# Mutating a nanobody against ENY2

The target is the transcription and mRNA export factor ENY2.

Target sequence: MDKTSEEKKREHQIKVKATINQKLIESGERERLKELLRTRLIECGWRDQLKLHCKEIVKQKGLENITVDDLVSEITPRARSLVPDEVKKEMLQRIKAFVGQQSNA

Starting nanobody, numbered sequentially along the chain: QVQLVESGGGLVQVGGSLRLSCVVSGSVSNIKSMGWYRQAPGKRREMVADIFGDGNTEYAGSVKGRFTISRDNAKKTSYLQMNNVKPEDTGVYYCRLLGSSFYWGQGTQVTVSS

This is the structural model for those sequences.
């Protein structure tokens, strides 16, 4: 017996996502988005803010008592909360615009 | 338009005190933090102090115990109380607001003289 209608629909969605990801990479848009994000985060002081937070965590716990994974786990919630909403929105809007340009809907 | 206006900078003697103010004008929503940064000649900008929406604070090690950041939500104002200032505290102090967007002030000069 062949695949069900739901299985075929899911397989189609997976193919569409893979195609969009491939087009993002091939077009260079993924790299442009990463560089834009980096630039915005530096401009808003996010990098300096997290650097200070990292130093405070290490000072409190001591280098001998913390692993890199521990530090990343402790910092990540703060790091995400400190991204300006405008930056998140800008990134999403560019991704949506790229997807729309690739669609012949 | 959102603007950050710093005031309170100037000349202060070593060991003295100075209070910086940063007033936010315009409509700002979803304030995540307000902070103070400084830049000395020939050096990179560094964070001095930050105060978050929940009231928690963070300080650079070089100013901890000497500087205090505070905020008046009703006045949309951030303060940096600088006590026992040192020559190393000389620089341009910038206010930064982080919310839905981010904003920087124009800076106010602090000069510590012996």
């Amino acid at each position: 017996m062949d695949k069900t209608s739901e299985e075929k629909k899911r397989e189609h969605q997976i193919k569409v996502k893979a195609t969009i990801n491939q087009k993002l990479i091939e077009s260079g848009e993924r790299e442009r988005l990463k560089e834009l994000l980096r630039t915005r985060l530096i401009e808003c002081g996010w990098r300096d803010q997290l650097k200070l937070h990292c130093k405070e965590i290490v000072k409190q716990k001591g280098l001998e008592n913390i692993t890199v994974d521990d530090l990343v786990s402790e910092i990540t919630p703060r790091a995400r909360s400190l991204v300006p909403d405008e930056v998140k929105k800008e990134m999403l809007q560019r991704i949506k615009a790229f997807v729309g340009q690739q669609s012949n809907a | 338009q959102v603007q950050l206006v710093e005031s309170g900078g100037g000349l202060v003697q070593v060991g003295g005190s100075l209070r910086l103010s940063c007033v936010v004008s315009g409509s700002v929503s979803n304030i995540k933090s307000m902070g103070w940064y400084r830049q000395a000649p020939g050096k990179r900008r560094e964070m001095v102090a930050d105060i978050f929406g929940d009231g928690n604070t963070e300080y650079a090690g070089s100013v901890k115990g000497r500087f205090t950041i505070s905020r008046d939500n009703a006045k949309k104002t951030s303060y940096l109380q600088m006590n026992n200032v040192k020559p190393e505290d000389t620089g341009v102090y910038y206010c930064r607001l982080l919310g839905s967007s981010f904003y920087w002030g124009q800076g106010t000069q602090v000069t510590v003289s012996s």

All structures and binding outcomes here are computed predictions, and none has been measured.

## Around the target's Gln49

The first mutant changes Ser33 to Thr in CDR1 of the nanobody, where the serine hydrogen-bonds to target Gln49. The calculation disfavors it relative to the starting design, which remains the parent. No reliable pose emerges. Threonine keeps a hydroxyl, so its extra methyl group may crowd the site or turn that hydroxyl away.

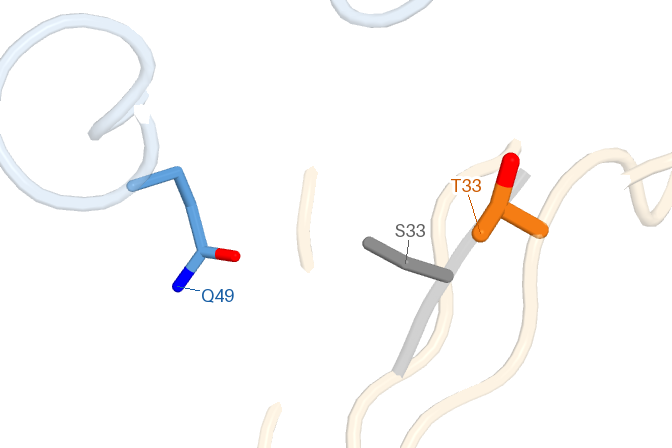
Ser33 to Thr beside target Gln49, with the old side chain in gray, the new one in orange and target residues in blue. Throughout, dashed lines are the polar contacts of just the one model drawn; only those that persist from model to model count as bonds in the text.

Two mutations come together next, Phe52 to Ser in CDR2 and Gly99 to Met in CDR3. The phenylalanine rests against target Gln49, Arg78 and Leu82, while the glycine only grazes target Pro84 and Asp85. This mutant is less likely to bind, by the model, and its placement is uncertain. Lost nonpolar surface at 52 or added bulk at 99 could be responsible.

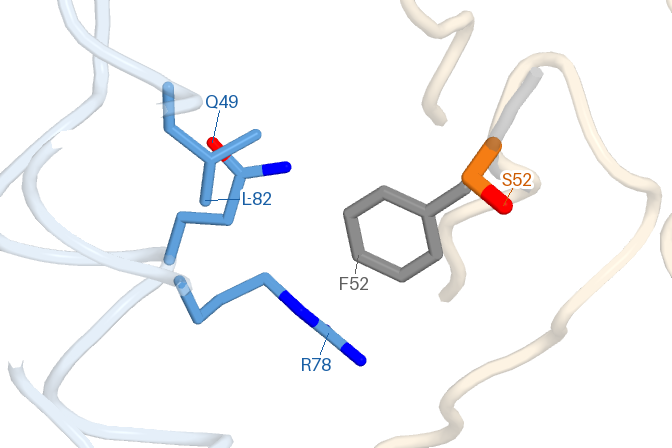
Phe52 to Ser, overlaid on the parent's pose, with target Gln49, Arg78 and Leu82.

Asp50 to Met replaces a CDR2 residue that both lies against target Gln49 and hydrogen-bonds to it. The change is predicted to be harmful, and the model cannot settle on a binding mode. Methionine is a poor hydrogen-bond partner, so it probably leaves the glutamine's amide less well satisfied.

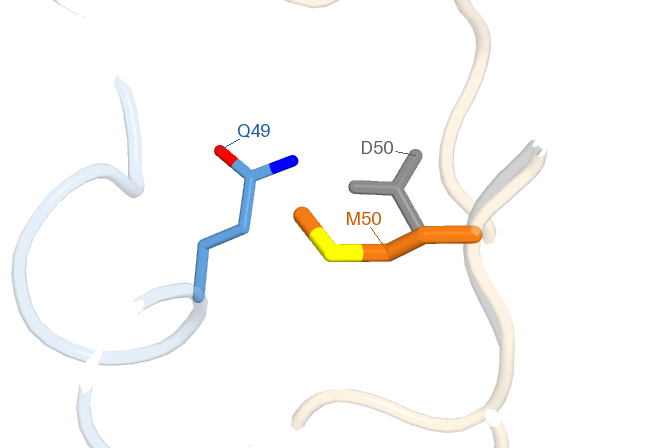
Asp50 to Met, overlaid on the parent's pose, with target Gln49.

## The edge of CDR2 and the CDR3 loop

Tyr59 to Leu alters a CDR2 residue that just brushes target Leu52. The mutation is predicted to be advantageous, and this mutant becomes the parent. The leucine makes only glancing contact with target Leu52 and Glu56, while over in CDR3, Ser100 gains a hydrogen bond to target Asp85. The local contacts do not explain the gain, which may be indirect.

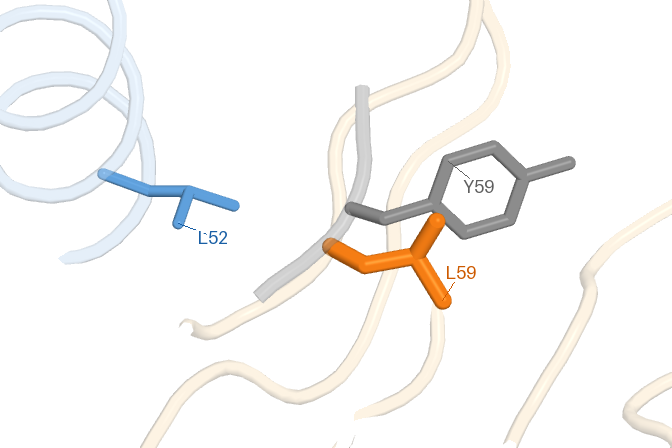
Tyr59 to Leu near target Leu52.

Gly99 to Leu puts a branched side chain into CDR3, where the glycine skims target Pro84 and Asp85. The calculation disfavors the mutant and finds no dependable pose. With so little contact to lose, the cause may lie in the loop itself: glycine allows backbone angles that other residues resist, and its neighbor Ser100 bonds to the target through the backbone.

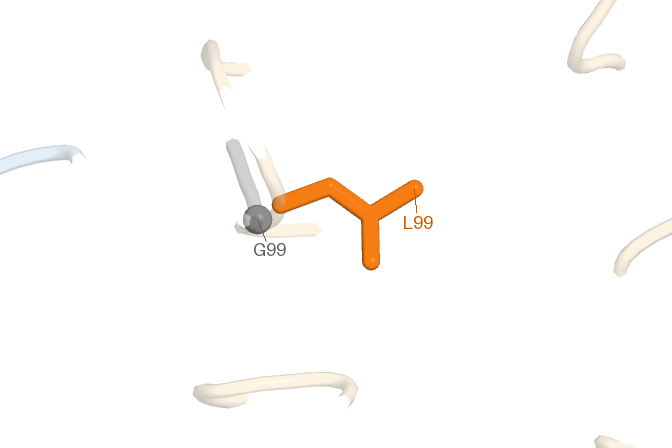
Gly99 to Leu, with no target residue near enough to draw.

Leu59 to Phe is paired with Arg96 to Val. The leucine lightly touches target Leu52 and Glu56, and the CDR3 arginine hydrogen-bonds to target Gln49 and the backbone of target Cys44. Together they are predicted to be severely damaging, leaving no credible arrangement of the complex. Valine can form neither of the arginine's bonds, which makes it a suspect, though this mutant cannot separate the two changes.

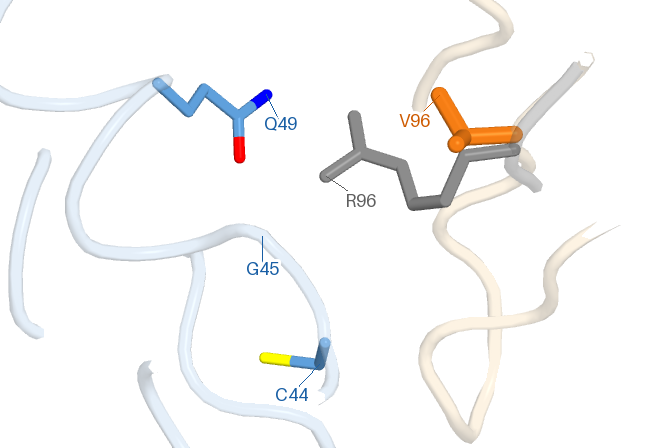
Arg96 to Val, overlaid on the parent's pose, with target Cys44, Gly45 and Gln49.

Leu98 to Pro and Ser101 to Gly both fall in CDR3. The leucine sits against target Leu82 and Pro84, and the serine hydrogen-bonds to target Glu86. By the model, this mutant is far less likely to bind, and its position on the target is unresolved. Proline constrains the backbone and offers less nonpolar reach, while glycine removes a hydroxyl, so either could unsettle the loop.

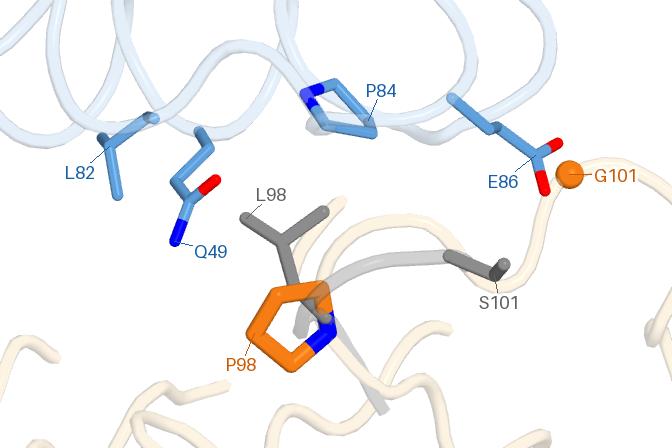
Leu98 to Pro and Ser101 to Gly, overlaid on the parent's pose, with target Gln49, Leu82, Pro84 and Glu86.

## CDR1 and CDR2 facing the target's Gln49 and Leu82

Phe52 to Ile exchanges the CDR2 ring, which in the current parent leans on target Arg78 and Leu82, for a smaller branched group. The calculation favors it, and the new parent carries Ile52 along with Leu59. The isoleucine only just reaches target Gln49 and Arg78, so added contact is not the explanation. A more compact side chain may let the surrounding residues seat more easily.

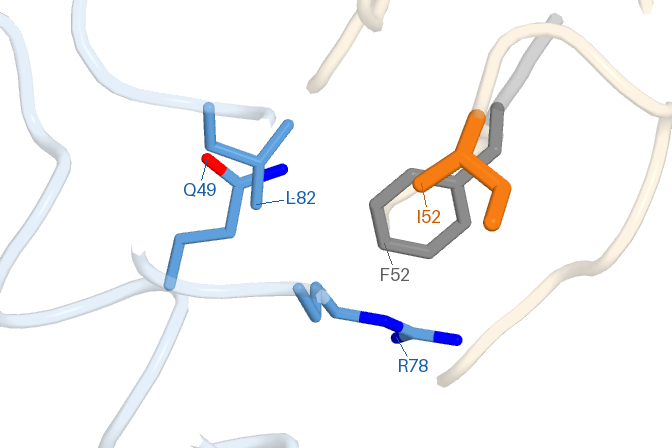
Phe52 to Ile among target Gln49, Arg78 and Leu82.

Ser33 to Arg places a long, positive side chain where the CDR1 serine bonds to target Gln49. It is predicted to be very harmful, and no trustworthy pose results. Arginine can donate hydrogen bonds, but like threonine it may be too large for the space that serine fills.

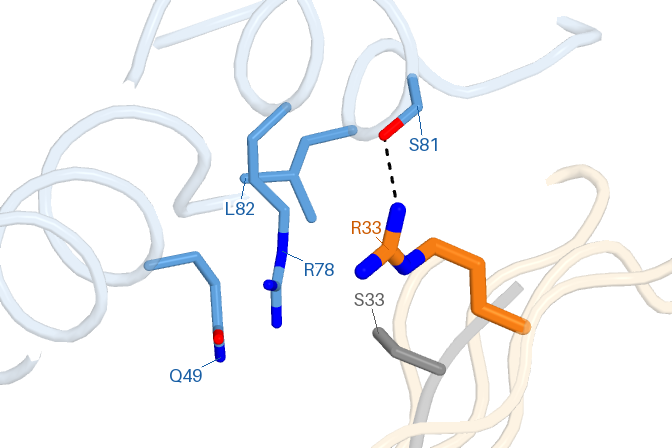
Ser33 to Arg with target Gln49, Arg78, Ser81 and Leu82.

Asp50 to Tyr gives an aromatic ring to the CDR2 position that contacts and hydrogen-bonds to target Gln49. This mutant is disfavored by the calculation. The tyrosine lies against target Gln49 and Leu52 and bonds to target Arg78, but the nanobody shifts. Its framework Tyr37 leaves target Gly45 for Asp48, and its Arg96 picks up a bond to the backbone of target Glu43. As with methionine, the bond from position 50 to Gln49 appears to be the costly loss, and the new contacts do not make up for it.

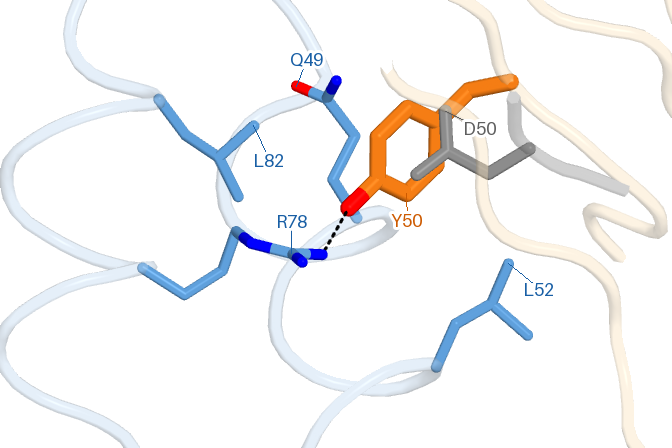
Asp50 to Tyr with target Gln49, Leu52, Arg78 and Leu82.

Lys32 to Trp replaces a well-connected CDR1 residue. The lysine hydrogen-bonds to the backbone of target Ser81 and Val83, rests on Leu82 and forms a salt bridge with Asp85, though it also lies near the target's like-charged Lys88. The model rates the mutant much less likely to bind and cannot place it with confidence. A rigid, neutral indole probably cannot stand in for a flexible amine that reaches both backbone oxygens and a carboxylate.

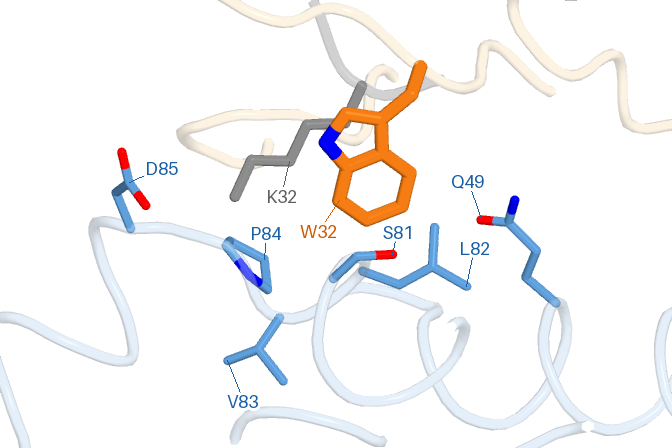
Lys32 to Trp with target Gln49 and the stretch from Ser81 to Asp85.

## Contacts across the three CDRs

Glu58 to Thr in CDR2 accompanies Phe102 to Tyr in CDR3. The glutamate contacts target Leu52 and His53, hydrogen-bonds to His53 and forms a salt bridge with target Arg78. The phenylalanine sits on target Cys44 and Pro84.

The pair is predicted to be helpful, and both mutations join the parent. Thr58 gives up those polar links and nestles against target Leu52, His53 and Glu56, while the nanobody's Asp50 now bonds to His53. Tyr102 keeps the ring's contacts, extends them to target Glu43 and Val87, and hydrogen-bonds to Glu43. The nanobody's Lys32 loses its bond to target Ser81 but settles against Val83 and Pro84. The added hydroxyl and the rearrangement around His53 are both plausible contributors, and neither mutation is tested alone.

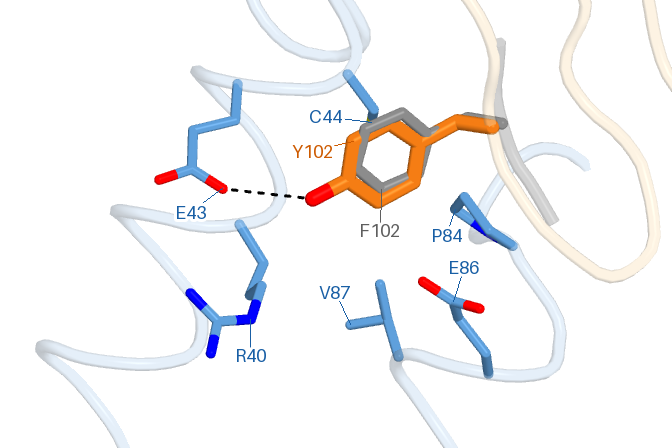
Phe102 to Tyr with target Arg40, Glu43, Cys44, Pro84, Glu86 and Val87.

Ser33 to Gly removes the CDR1 side chain that bonds to target Gln49. The calculation strongly disfavors it and yields no convincing pose. Since glycine cannot crowd the site, size is not the whole story. Taken with threonine and arginine, the result suggests a need for a hydroxyl on a very small side chain.

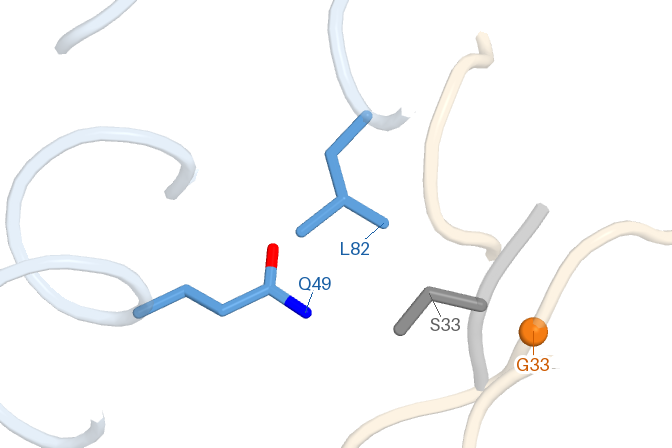
Ser33 to Gly, overlaid on the parent's pose, with target Gln49 and Leu82.

Leu59 to Phe now comes alone, at the CDR2 position that brushes target Leu52 and Glu56. It is predicted to be tolerated, with essentially no change, and the parent keeps its leucine. The ring makes only faint contact with Leu52, as expected of a peripheral site. This points to Arg96 to Val as the main problem in the earlier double mutant, although the parent has changed since then.

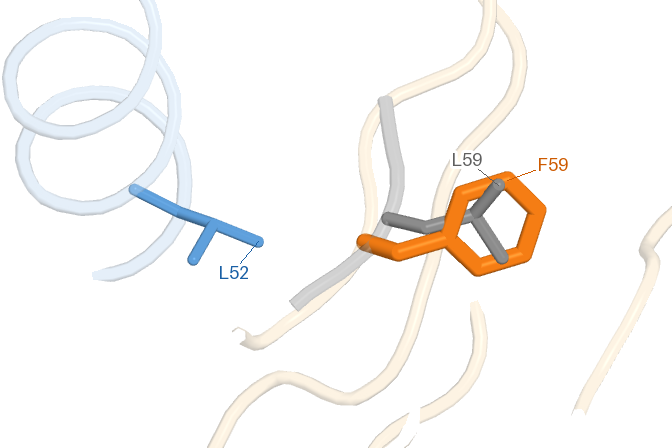
Leu59 to Phe near target Leu52.

## CDR3 beside the target's Cys44 and Asp85

Gly99 to Arg brings a positive charge to the CDR3 residue that grazes target Pro84 and Asp85. The mutation is predicted to be highly damaging, and the pose becomes uncertain. Any attraction to the aspartate seems insufficient. That a charged side chain fares poorly, as a nonpolar one did, supports the idea that the loop needs glycine's small size or flexibility.

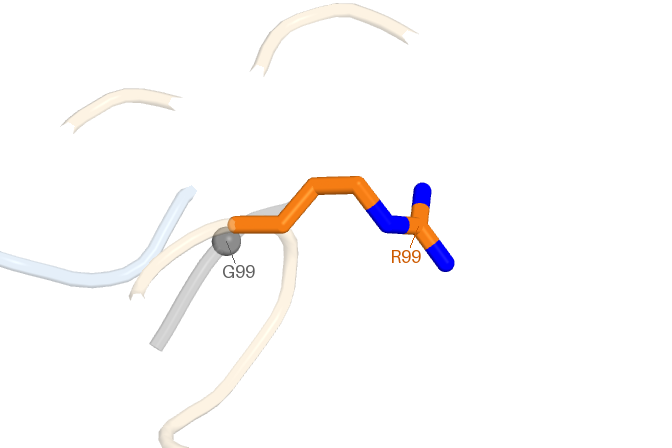
Gly99 to Arg, with no target residue within drawing range.

Arg96 to Tyr is combined with Ser100 to Arg. In the parent, Arg96 bonds to target Gln49 and the Cys44 backbone, while the backbone of Ser100 pairs with that of target Asp85 and Glu86. The mutant is far less likely to bind, by the model, which offers no firm placement. Tyrosine lacks arginine's charge and flexible reach, and the bulk at 100 may disturb the backbone pairing, but their shares are unknown.

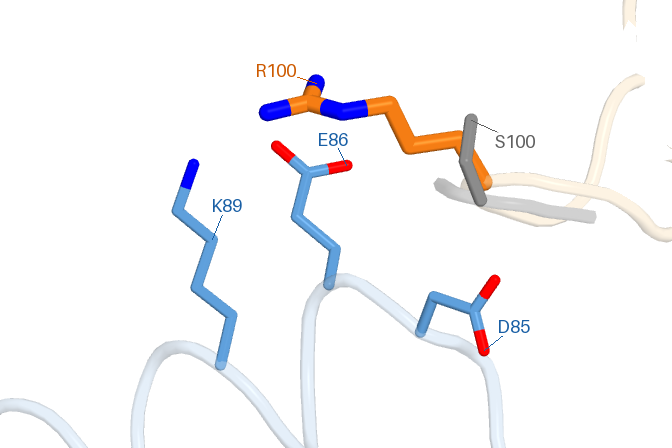
Ser100 to Arg with target Asp85, Glu86 and Lys89.

Gly99 to Leu returns on the updated parent, where the glycine still only skims target Pro84 and Asp85. This time it is strongly disfavored by the calculation, again without a reliable pose. The mutations gathered elsewhere do not seem to relieve the loop's dependence on glycine.

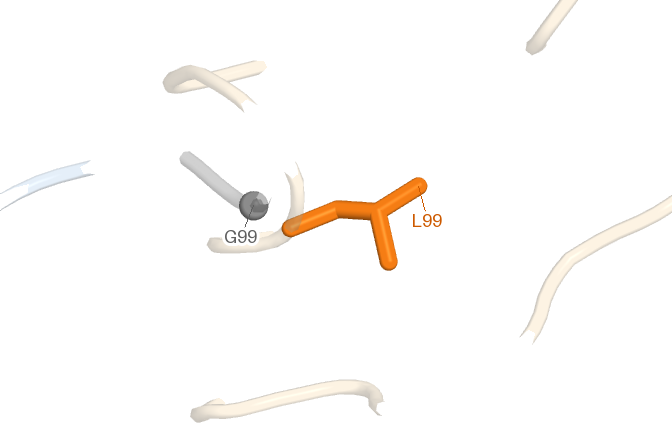
Gly99 to Leu in the updated parent, with no target residue close enough to show.

Arg96 to Lys is paired with Ser100 to Arg, again altering the side chain that bonds to target Cys44 and Gln49 and the residue whose backbone meets target Asp85 and Glu86. The combination is predicted to be harmful, and the parent stands. Lys96 keeps the arginine's bonds, but Arg100 retains only the backbone link to Asp85. The nanobody's Arg45 gains a bond to the backbone of target Ile42, while in CDR1, Asn30 loses its bond to target Asp85 and Lys32 lifts off target Leu82 and Val83. The penalty is milder than with Tyr96 alongside the same Arg100, suggesting that a long, positive donor suits position 96. What remains could stem from either mutation.

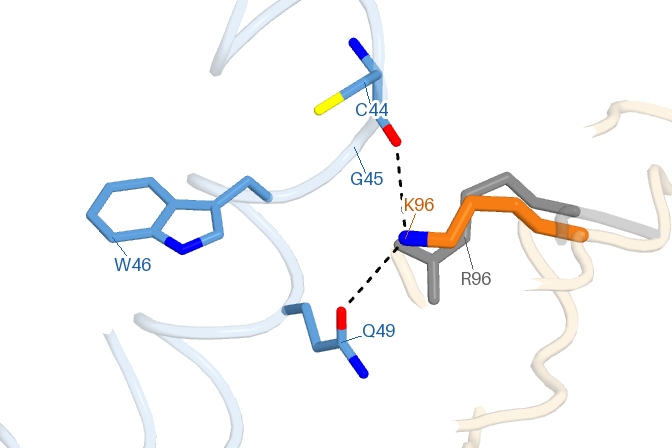
Arg96 to Lys with target Cys44, Gly45, Trp46 and Gln49.

## What ENY2 asks of a binder

The best design carries Phe52 to Ile, Glu58 to Thr, Tyr59 to Leu and Phe102 to Tyr. The calculation favors it by a wide margin over the start, though its interface is predicted with only moderate confidence.

Its sequence: QVQLVESGGGLVQVGGSLRLSCVVSGSVSNIKSMGWYRQAPGKRREMVADIIGDGNTTLAGSVKGRFTISRDNAKKTSYLQMNNVKPEDTGVYYCRLLGSSYYWGQGTQVTVSS

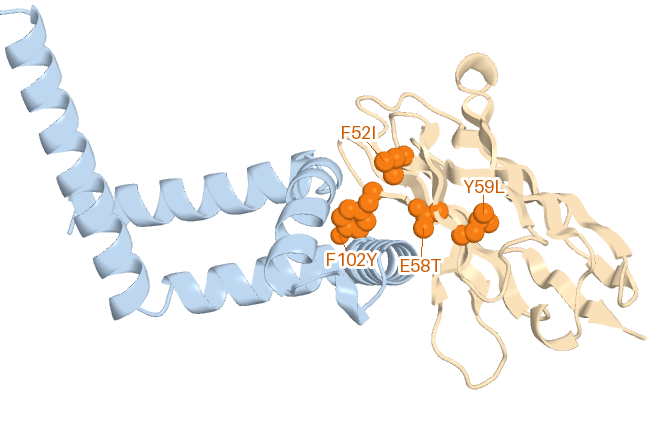
The whole final complex, with the target in pale blue, the nanobody in pale orange and side chains that differ from the start as orange spheres.

The predictions favor surrounding the target's Gln49 with well-fitted polar partners: a small hydroxyl from Ser33, a carboxylate from Asp50 and a long, positive donor from Arg96, which also reaches the target's Cys44 backbone. Along the target's Leu82 to Glu86 stretch, they favor Lys32 for the salt bridge to Asp85 and a CDR3 that keeps Leu98, Gly99, Ser100 and Ser101, supplying nonpolar contact, flexibility and hydrogen bonds. Of these CDR3 residues, only Gly99 is tested alone. Framework Tyr37, Met47, Lys64 and Trp104 also contact the target in the model but are never varied.

The predicted gains come around this polar core. They favor a compact nonpolar residue at 52, leucine or phenylalanine at 59, and the pairing of Thr58, on the target helix bearing Leu52 and His53, with Tyr102, beside target Glu43. They argue against any of the tested replacements for Ser33, side chains at 99, uncharged residues at 50 or 96, and a bulky ring in place of Lys32.